# Designing a nanobody against PHLDB1

The target was human Pleckstrin homology-like domain family B member 1 (PHLDB1).

Target sequence: SKVCRGYLVKMGGKIKSWKKRWFVFDRLKRTLSYYVDKHETKLKGVIYFQAIEEVYYDHLRSAAKKRFFRFTMVTESPNPALTFCVKTHDRLYYMVAPSAEAMRIWMDVIVTGAE

Starting nanobody, numbered sequentially: EVQLVESGGGLVQPGGSLRLSCAASGFTFDDYYMSWVRQAPGKGLEWIGRIYSGGSTSYNPSLKSLVTISRDNSKNTLYLQMNSLRAEDTATYYCARELYFKKTDSSGKTTYYMDVWGQGTTVTVSS

Co-folded model of the target and the binder:
Amino acid sequence: SKVCRGYLVKMGGKIKSWKKRWFVFDRLKRTLSYYVDKHETKLKGVIYFQAIEEVYYDHLRSAAKKRFFRFTMVTESPNPALTFCVKTHDRLYYMVAPSAEAMRIWMDVIVTGAE
Amino acid sequence: EVQLVESGGGLVQPGGSLRLSCAASGFTFDDYYMSWVRQAPGKGLEWIGRIYSGGSTSYNPSLKSLVTISRDNSKNTLYLQMNSLRAEDTATYYCARELYFKKTDSSGKTTYYMDVWGQGTTVTVSS
Repeated sequence: SKVCRGYLVKMGGKIKSWKKRWFVFDRLKRTLSYYVDKHETKLKGVIYFQAIEEVYYDHLRSAAKKRFFRFTMVTESPNPALTFCVKTHDRLYYMVAPSAEAMRIWMDVIVTGAE
Repeated sequence: EVQLVESGGGLVQPGGSLRLSCAASGFTFDDYYMSWVRQAPGKGLEWIGRIYSGGSTSYNPSLKSLVTISRDNSKNTLYLQMNSLRAEDTATYYCARELYFKKTDSSGKTTYYMDVWGQGTTVTVSS
């Protein structure tokens, strides 16, 4: 699909809290933008497809045992099973979808856009 | 234990059709991208295509007209339908689970990790 729109809950960058944002995936513009709400009048950020380095389900990263880490004990996701991540060279975005099906759809459009 | 088991291979005449199956167990099949890969005798691996968790597909352009990948999440099964088979389609066919999407070099090339492979099923296209 050329455009995908919907609300996702994302972890804030500066203030570590979960915020509801209206996301717009646009295959032609090659951007994943997010706004305050569905009216799309106040842009909060843009993720360019070429900046995307990784896209993964949060729980699968744990299964890959790469949390070598330890934990990132940032404010826990309100729904870990529905959380997916987009990593760019500057930032790791955590997003929570409203359902498992929505999560798969968002993952699919983002991955195919970034390919 | 995570397992992938291919089946449905065998001898088929040129022009024929064949459907391969891949039974998955030990993991949440719905969450993973899955691929088919083949290896002709004496040749390297050739990627056939991928099916995403939501059911969309991406194919090797040279094979796109000959193959269809599908999945049945309720049966934890991946399928490869092959049509109009030719002698050059003789190969061992593997299903593979993809770990996650990642770009791994500075040029921005897309790569995927396939962390679990099946044992393969052999297709021979011969008169």

All structures and binding effects here were computed, and confirming them would take experiments.

## Mutant 1

Tyr100Val and Lys103Arg changed CDR3 of the starting nanobody, which had no reliable placement on the target. The mutant scored just as poorly and was dropped. It also lacked a dependable pose, leaving no contacts to interpret.

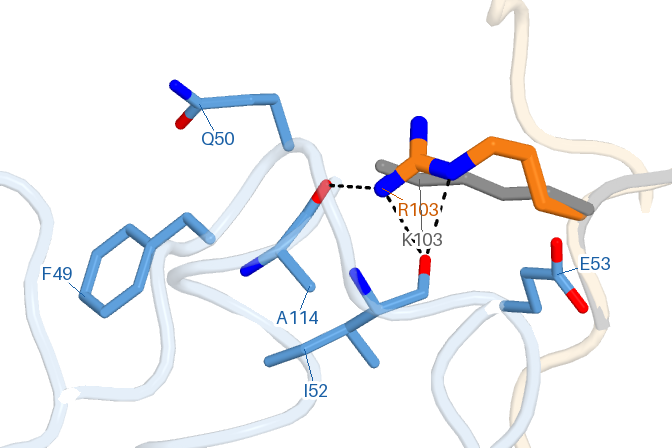
Lys103Arg is shown near target Phe49, Glu53 and Ala114, with the old side chain gray, the new one orange and target residues blue. Throughout, dashed lines are the polar contacts of just the one model drawn; some don't hold up in repeat predictions, and the text doesn't count them.

## Mutant 2

Tyr33Trp in CDR1 joined Ser53Thr and Gly54Arg in CDR2, again at positions without defined contacts. This was a better predicted binder and became the best design so far.

A pose emerged, with Trp33 against target Met107 and Val111, Thr53 against target Arg104, and Arg54 against target Ile105. Each also hydrogen-bonded to target Asp108. The large indole plausibly anchored the binder on this helix, though no change was tested alone.

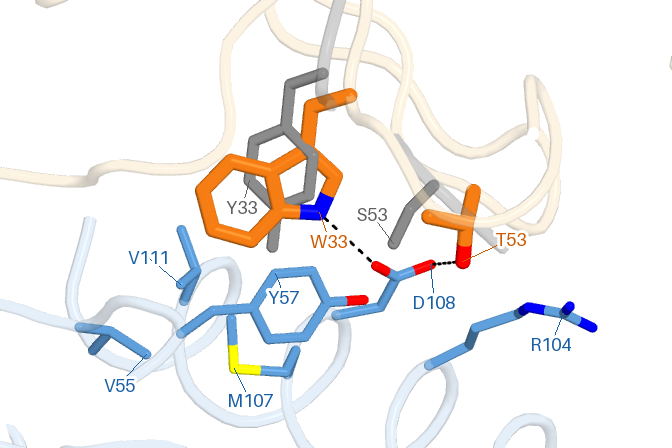
Tyr33Trp and Ser53Thr appear with target Arg104, Met107, Asp108 and Val111.

## Mutant 3

Thr28Glu in CDR1 accompanied Tyr100Trp, Phe101His and Lys103Tyr in CDR3. Thr28 had no lasting contact, Tyr100 touched target Glu54, Tyr56 and Lys65, Phe101 lay among target Val55, Val111 and Ala114, and Lys103 hydrogen-bonded to the target backbone.

The mutant scored far below the best design so far and had no reliable pose. Polar histidine may have suited the hydrophobic patch poorly, and tyrosine could not replace lysine's charge.

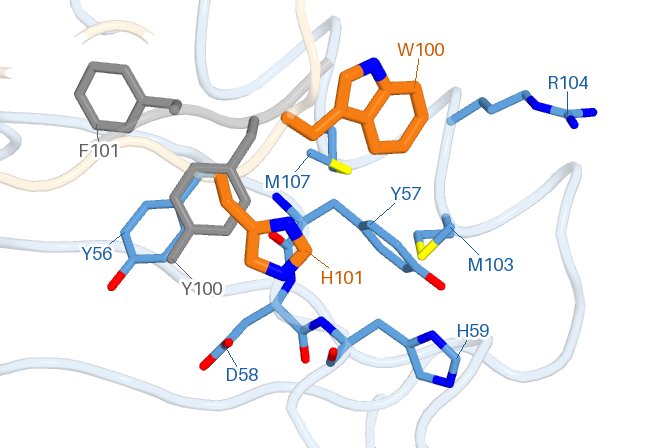
Phe101His and Tyr100Trp appear near target Tyr56, Tyr57 and Met107, with the old binder laid onto the new pose.

## Mutant 4

The changes were Thr53Lys, Arg54Ala, Lys102Glu and Lys103Thr. The old CDR2 pair bonded to target Asp108, Lys102 touched target Glu54, and Lys103 reached the backbone of target Phe49, Ile52 and Ala114.

A much weaker binder was expected, and no trustworthy placement remained. Removing positive charges and adding an acid beside target Glu53 and Glu54 was one likely cause.

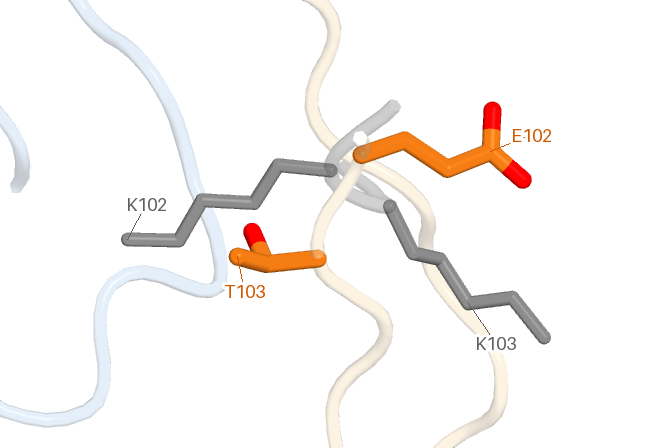
Lys103Thr and Lys102Glu are shown with the old binder laid onto the new pose.

## Mutant 5

Thr53Ser and Gly54Arg's reversal, Arg54Gly, restored the original CDR2 beside target Arg104, Ile105 and Asp108. Tyr100Thr and Lys103Arg replaced residues touching target Glu54 and Glu53, respectively. The mutant scored slightly above the best design so far and replaced it.

Thr100 touched target Tyr56 and hydrogen-bonded to target Arg61, while Arg103 kept lysine's backbone partners. CDR2 still held target Asp108 through its main chain, probably explaining why small residues sufficed.

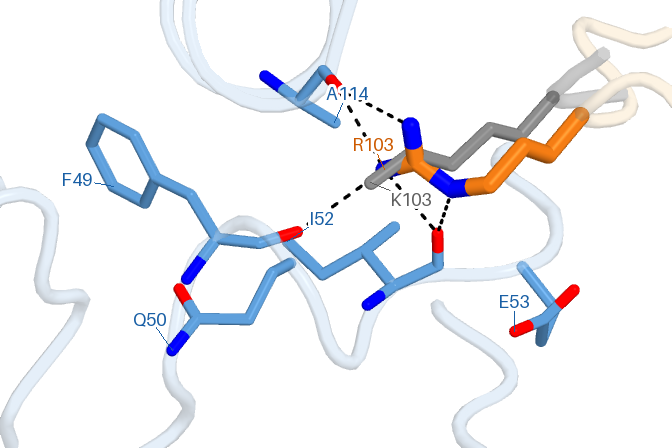
Lys103Arg appears with target Phe49, Ile52, Glu53 and Ala114.

## Mutant 6

Asp31Leu in CDR1 was paired with Lys102Arg. Asp31 had formed a salt bridge with target Arg104, and Lys102 had rested on target Glu54. This was a far poorer predicted binder. With no dependable pose, contacts could not show whether the lost bridge, the bulkier arginine or their combination was responsible.

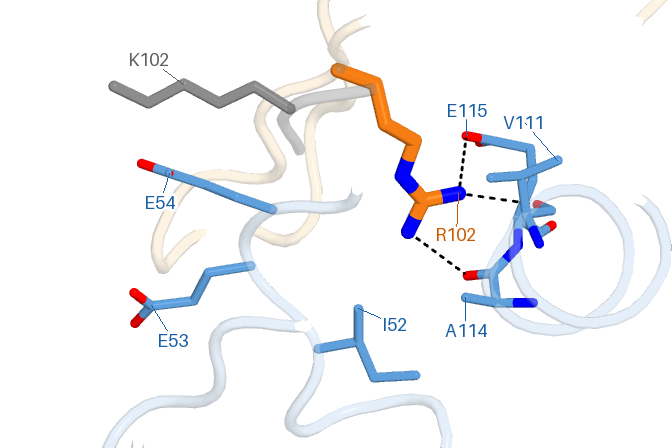
Lys102Arg appears with target Glu53, Glu54 and Glu115.

## Mutant 7

Gly54Tyr came with Lys102Arg. Gly54 had offered only a backbone hydrogen bond to target Asp108, while Lys102 touched target Glu54. The mutant scored below the best design so far.

The pose shifted, bringing Tyr54 to target Glu101 and Ile105, and Arg102 to target Val55, Ala114 and Glu115. Binder Asp31 and Tyr32 lost hydrogen bonds to target Tyr57 and His59, which may have outweighed the gains.

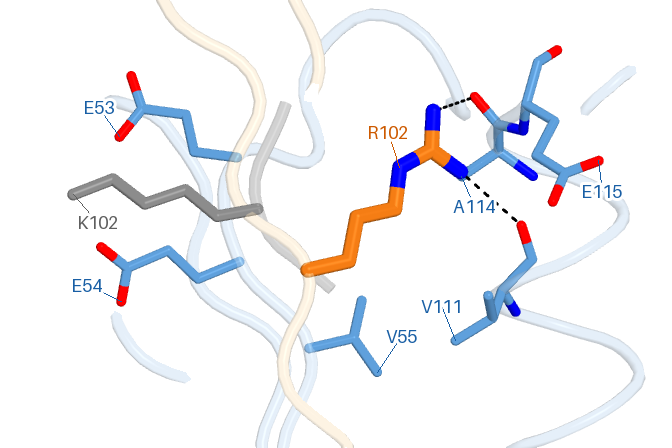
Lys102Arg is shown among target Val55, Val111, Ala114 and Glu115.

## Mutant 8

Gly54Tyr alone replaced the glycine bonded to target Asp108. The mutant was expected to be a far weaker binder and could not be placed reliably. The ring apparently fitted poorly in this version of the binder, with Ser53 beside it.

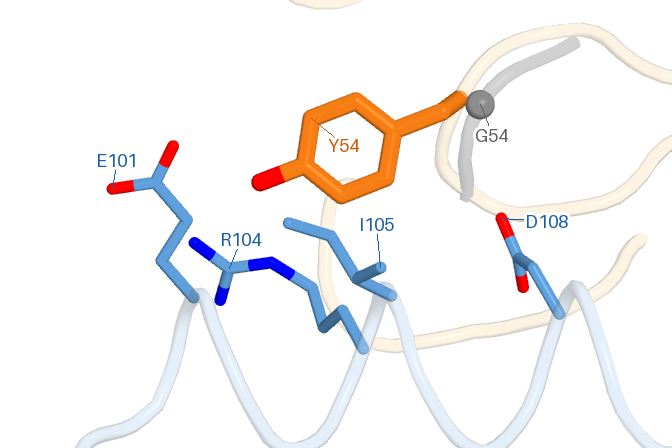
Gly54Tyr appears with target Glu101, Arg104, Ile105 and Asp108.

## Mutant 9

Asp31Leu was combined with Leu99Ile and Asp105Pro in CDR3. Asp31 had paired with target Arg104, Leu99 had contacted target Tyr57 and Leu60, and Asp105 had no regular partner. The mutant scored far above the best design so far and was carried forward.

Leu31 nestled against target Ala100, Met103 and Arg104, Ile99 preserved the earlier contacts, and Pro105 met target Glu53. Hydrophobic burial and a stiffer CDR3 may both have helped. Since mutant 6 also carried Leu31, any benefit from it depended on the accompanying changes.

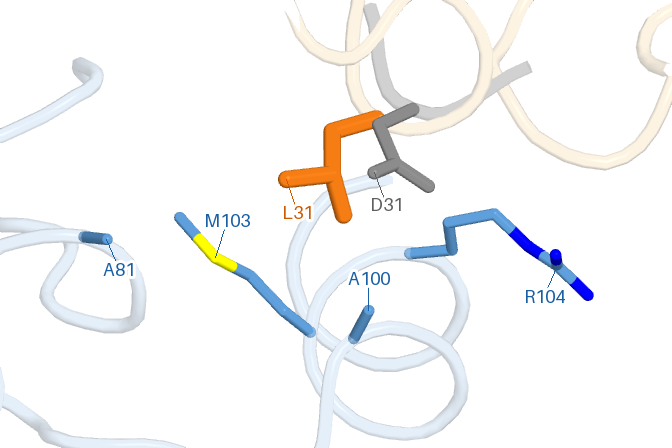
Asp31Leu appears with target Ala100, Met103 and Arg104.

## Mutant 10

Asp30Glu, Leu31Trp and Phe101Tyr each enlarged an interface residue. Asp30 had bridged to target Arg104, Leu31 lay on the same helix, and Phe101 touched target Val55, Val111 and Ala114. The result was a much poorer predicted binder.

Glu30 kept the bridge, Trp31 reached target His59, and Tyr101 bonded to the backbone of target Ala114. However, binder Ile99 lost its backbone pairing with target Tyr57 and its contact with target Leu60, suggesting that the added bulk displaced CDR3.

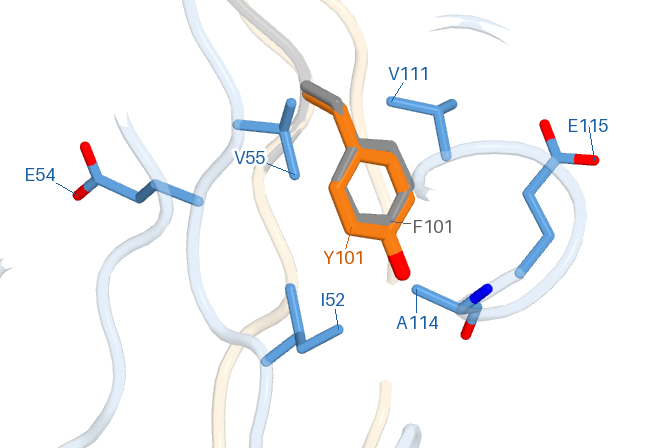
Phe101Tyr is shown among target Val55, Val111 and Ala114.

## Mutant 11

CDR3 received Glu98Asp, Thr100Lys, Lys102Ile, Thr104Asn and Ser107Thr. Glu98 had grazed target Tyr57, Thr100 touched target Tyr56, and Lys102 formed a salt bridge with target Glu54, while the others had no persistent contacts. Expected to be a much stronger binder, this became the best design so far.

Lys100 took over the bridge while lying against target Tyr56, and Ile102 only brushed target Glu53. Binder Tyr52 and Ser53 gained contacts with target Asp108. Relocating the charge may have seated the binder better, although that change was not isolated.

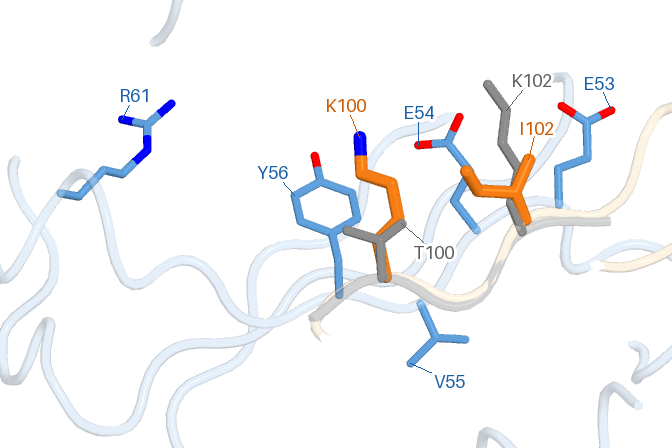
Thr100Lys and Lys102Ile appear with target Glu53, Glu54 and Tyr56.

## Mutant 12

Gly54Arg altered the residue bonded to target Asp108, and Lys109Glu a CDR3 position without a stable partner. The mutant scored about level with the best design so far and was not kept. Arg54 retained the backbone bond and touched target Arg104 and Ile105, perhaps offsetting added contact with charge repulsion.

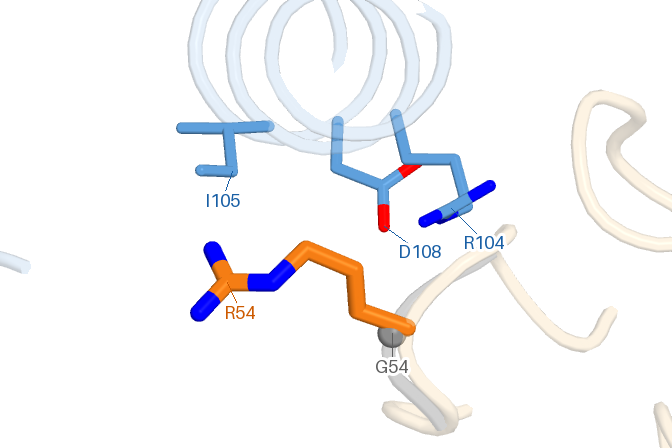
Gly54Arg appears with target Arg104, Ile105 and Asp108.

## Mutant 13

Thr28Asp, Ser53Thr and Arg103Lys came together. Thr28 had no lasting contact, Ser53 touched target Arg104 and Asp108, and Arg103 bonded to the backbone of target Ile52, Glu53 and Ala114. Predicted binding hardly moved, so the changes were dropped.

Thr53 added a bond to the backbone of target Arg104, and Lys103 kept arginine's backbone partners. Binder Arg50 lost its salt bridge with target Glu115, possibly cancelling the gains.

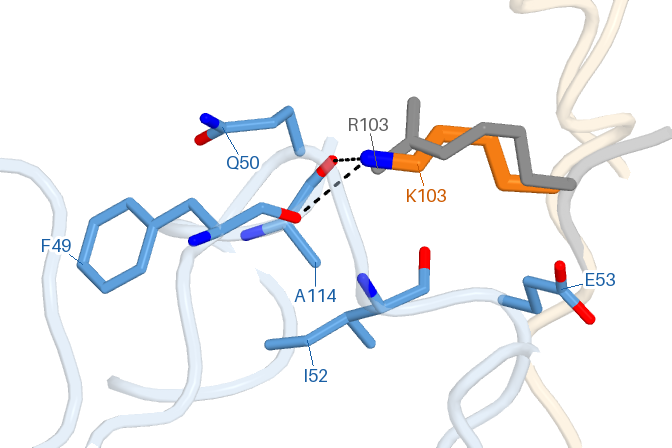
Arg103Lys appears with target Phe49, Ile52, Glu53 and Ala114.

## Mutant 14

Ser53Thr and Gly54Tyr changed neighbours that both hydrogen-bonded to target Asp108. This was a slightly better predicted binder, and both changes were kept.

Thr53 made further hydrogen bonds to target Arg104, and Tyr54 lay across target Arg104 and Ile105. The contrast with mutants 7 and 8 suggested that Thr53, or the changes retained since then, helped accommodate the ring.

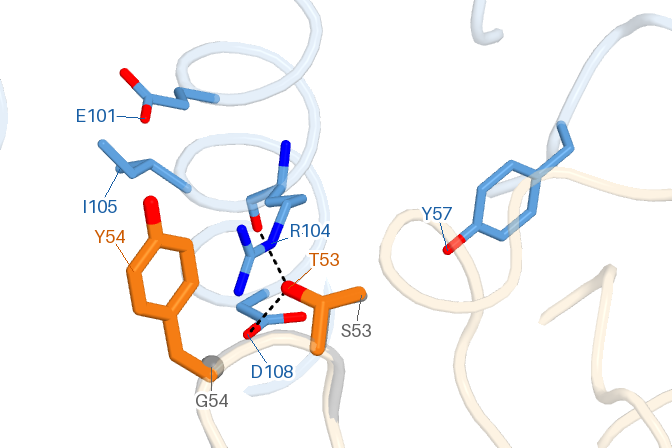
Ser53Thr and Gly54Tyr appear with target Arg104, Ile105 and Asp108.

## Mutant 15

Ile102Arg replaced a residue skimming target Glu53 and Glu54, and Lys109Glu one with no regular contact. The mutant scored about the same and was set aside. Arg102 formed a salt bridge with target Glu54, perhaps redundant because binder Lys100 already supplied one.

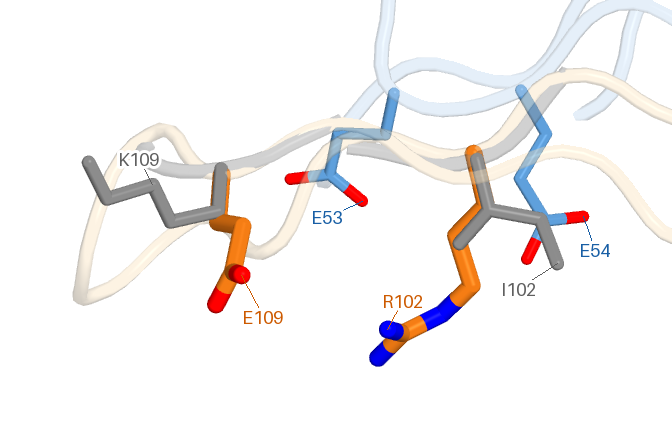
Ile102Arg and Lys109Glu are shown with target Glu53 and Glu54.

## Mutant 16

Asp115Asn neutralized a CDR3 residue in marginal contact with target His59. Expected binding was essentially unchanged, and the best design so far stood. Asn115 remained just as peripheral, so its charge probably mattered little.

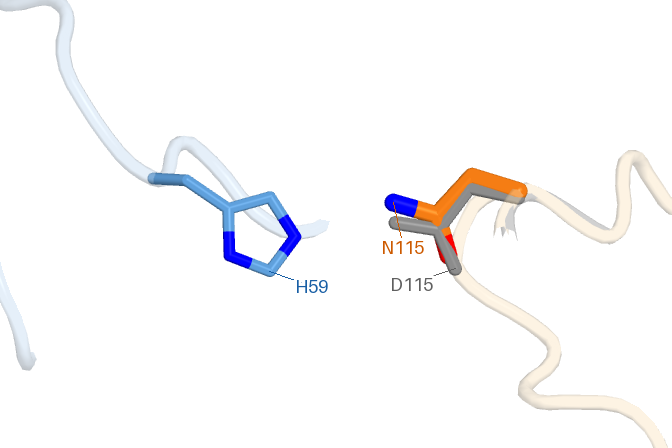
Asp115Asn appears beside target His59.

## What the target wanted

The overall best was mutant 14, a far better predicted binder than the start, with a confidently modelled interface.

Final sequence: EVQLVESGGGLVQPGGSLRLSCAASGFTFDLYWMSWVRQAPGKGLEWIGRIYTYGSTSYNPSLKSLVTISRDNSKNTLYLQMNSLRAEDTATYYCARDIKFIRNPSTGKTTYYMDVWGQGTTVTVSS

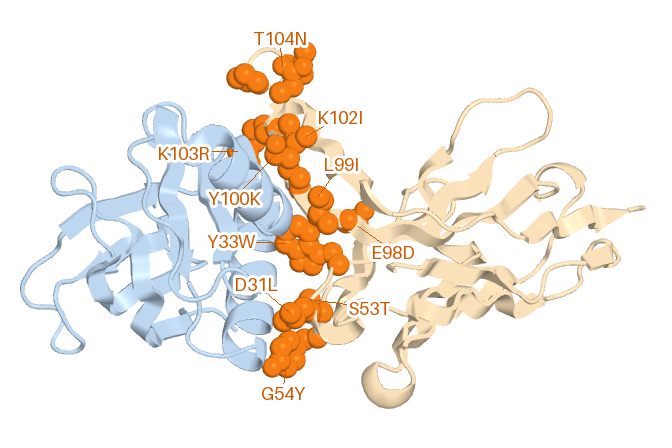
The final complex shows the target in pale blue, the binder in pale orange and side chains differing from the start as orange spheres.

Along the target helix, the predictions favored hydrophobic binder residues, Leu31 and Trp33, with acidic Asp30 facing target Arg104. CDR2 held target Asp108 through backbone hydrogen bonds and a small hydroxyl side chain at position 53, while binder Arg50 and Tyr52 engaged target Glu115. Binder position 54 accepted glycine or arginine, but tyrosine only in a suitable setting.

Along the target strand, they favored backbone pairing by binder positions 99, 101 and 103. The preferred side chains were aliphatic at 99, lysine at 100 for target Glu54, phenylalanine at 101 for the hydrophobic patch, and arginine or lysine at 103.

The predictions disfavored combinations that enlarged binder positions 30, 31 and 101 together or removed the positive charge at 103. Charge changes at peripheral binder positions 109 and 115 offered no evident gain. Most of these preferences came from grouped changes and remained inferences.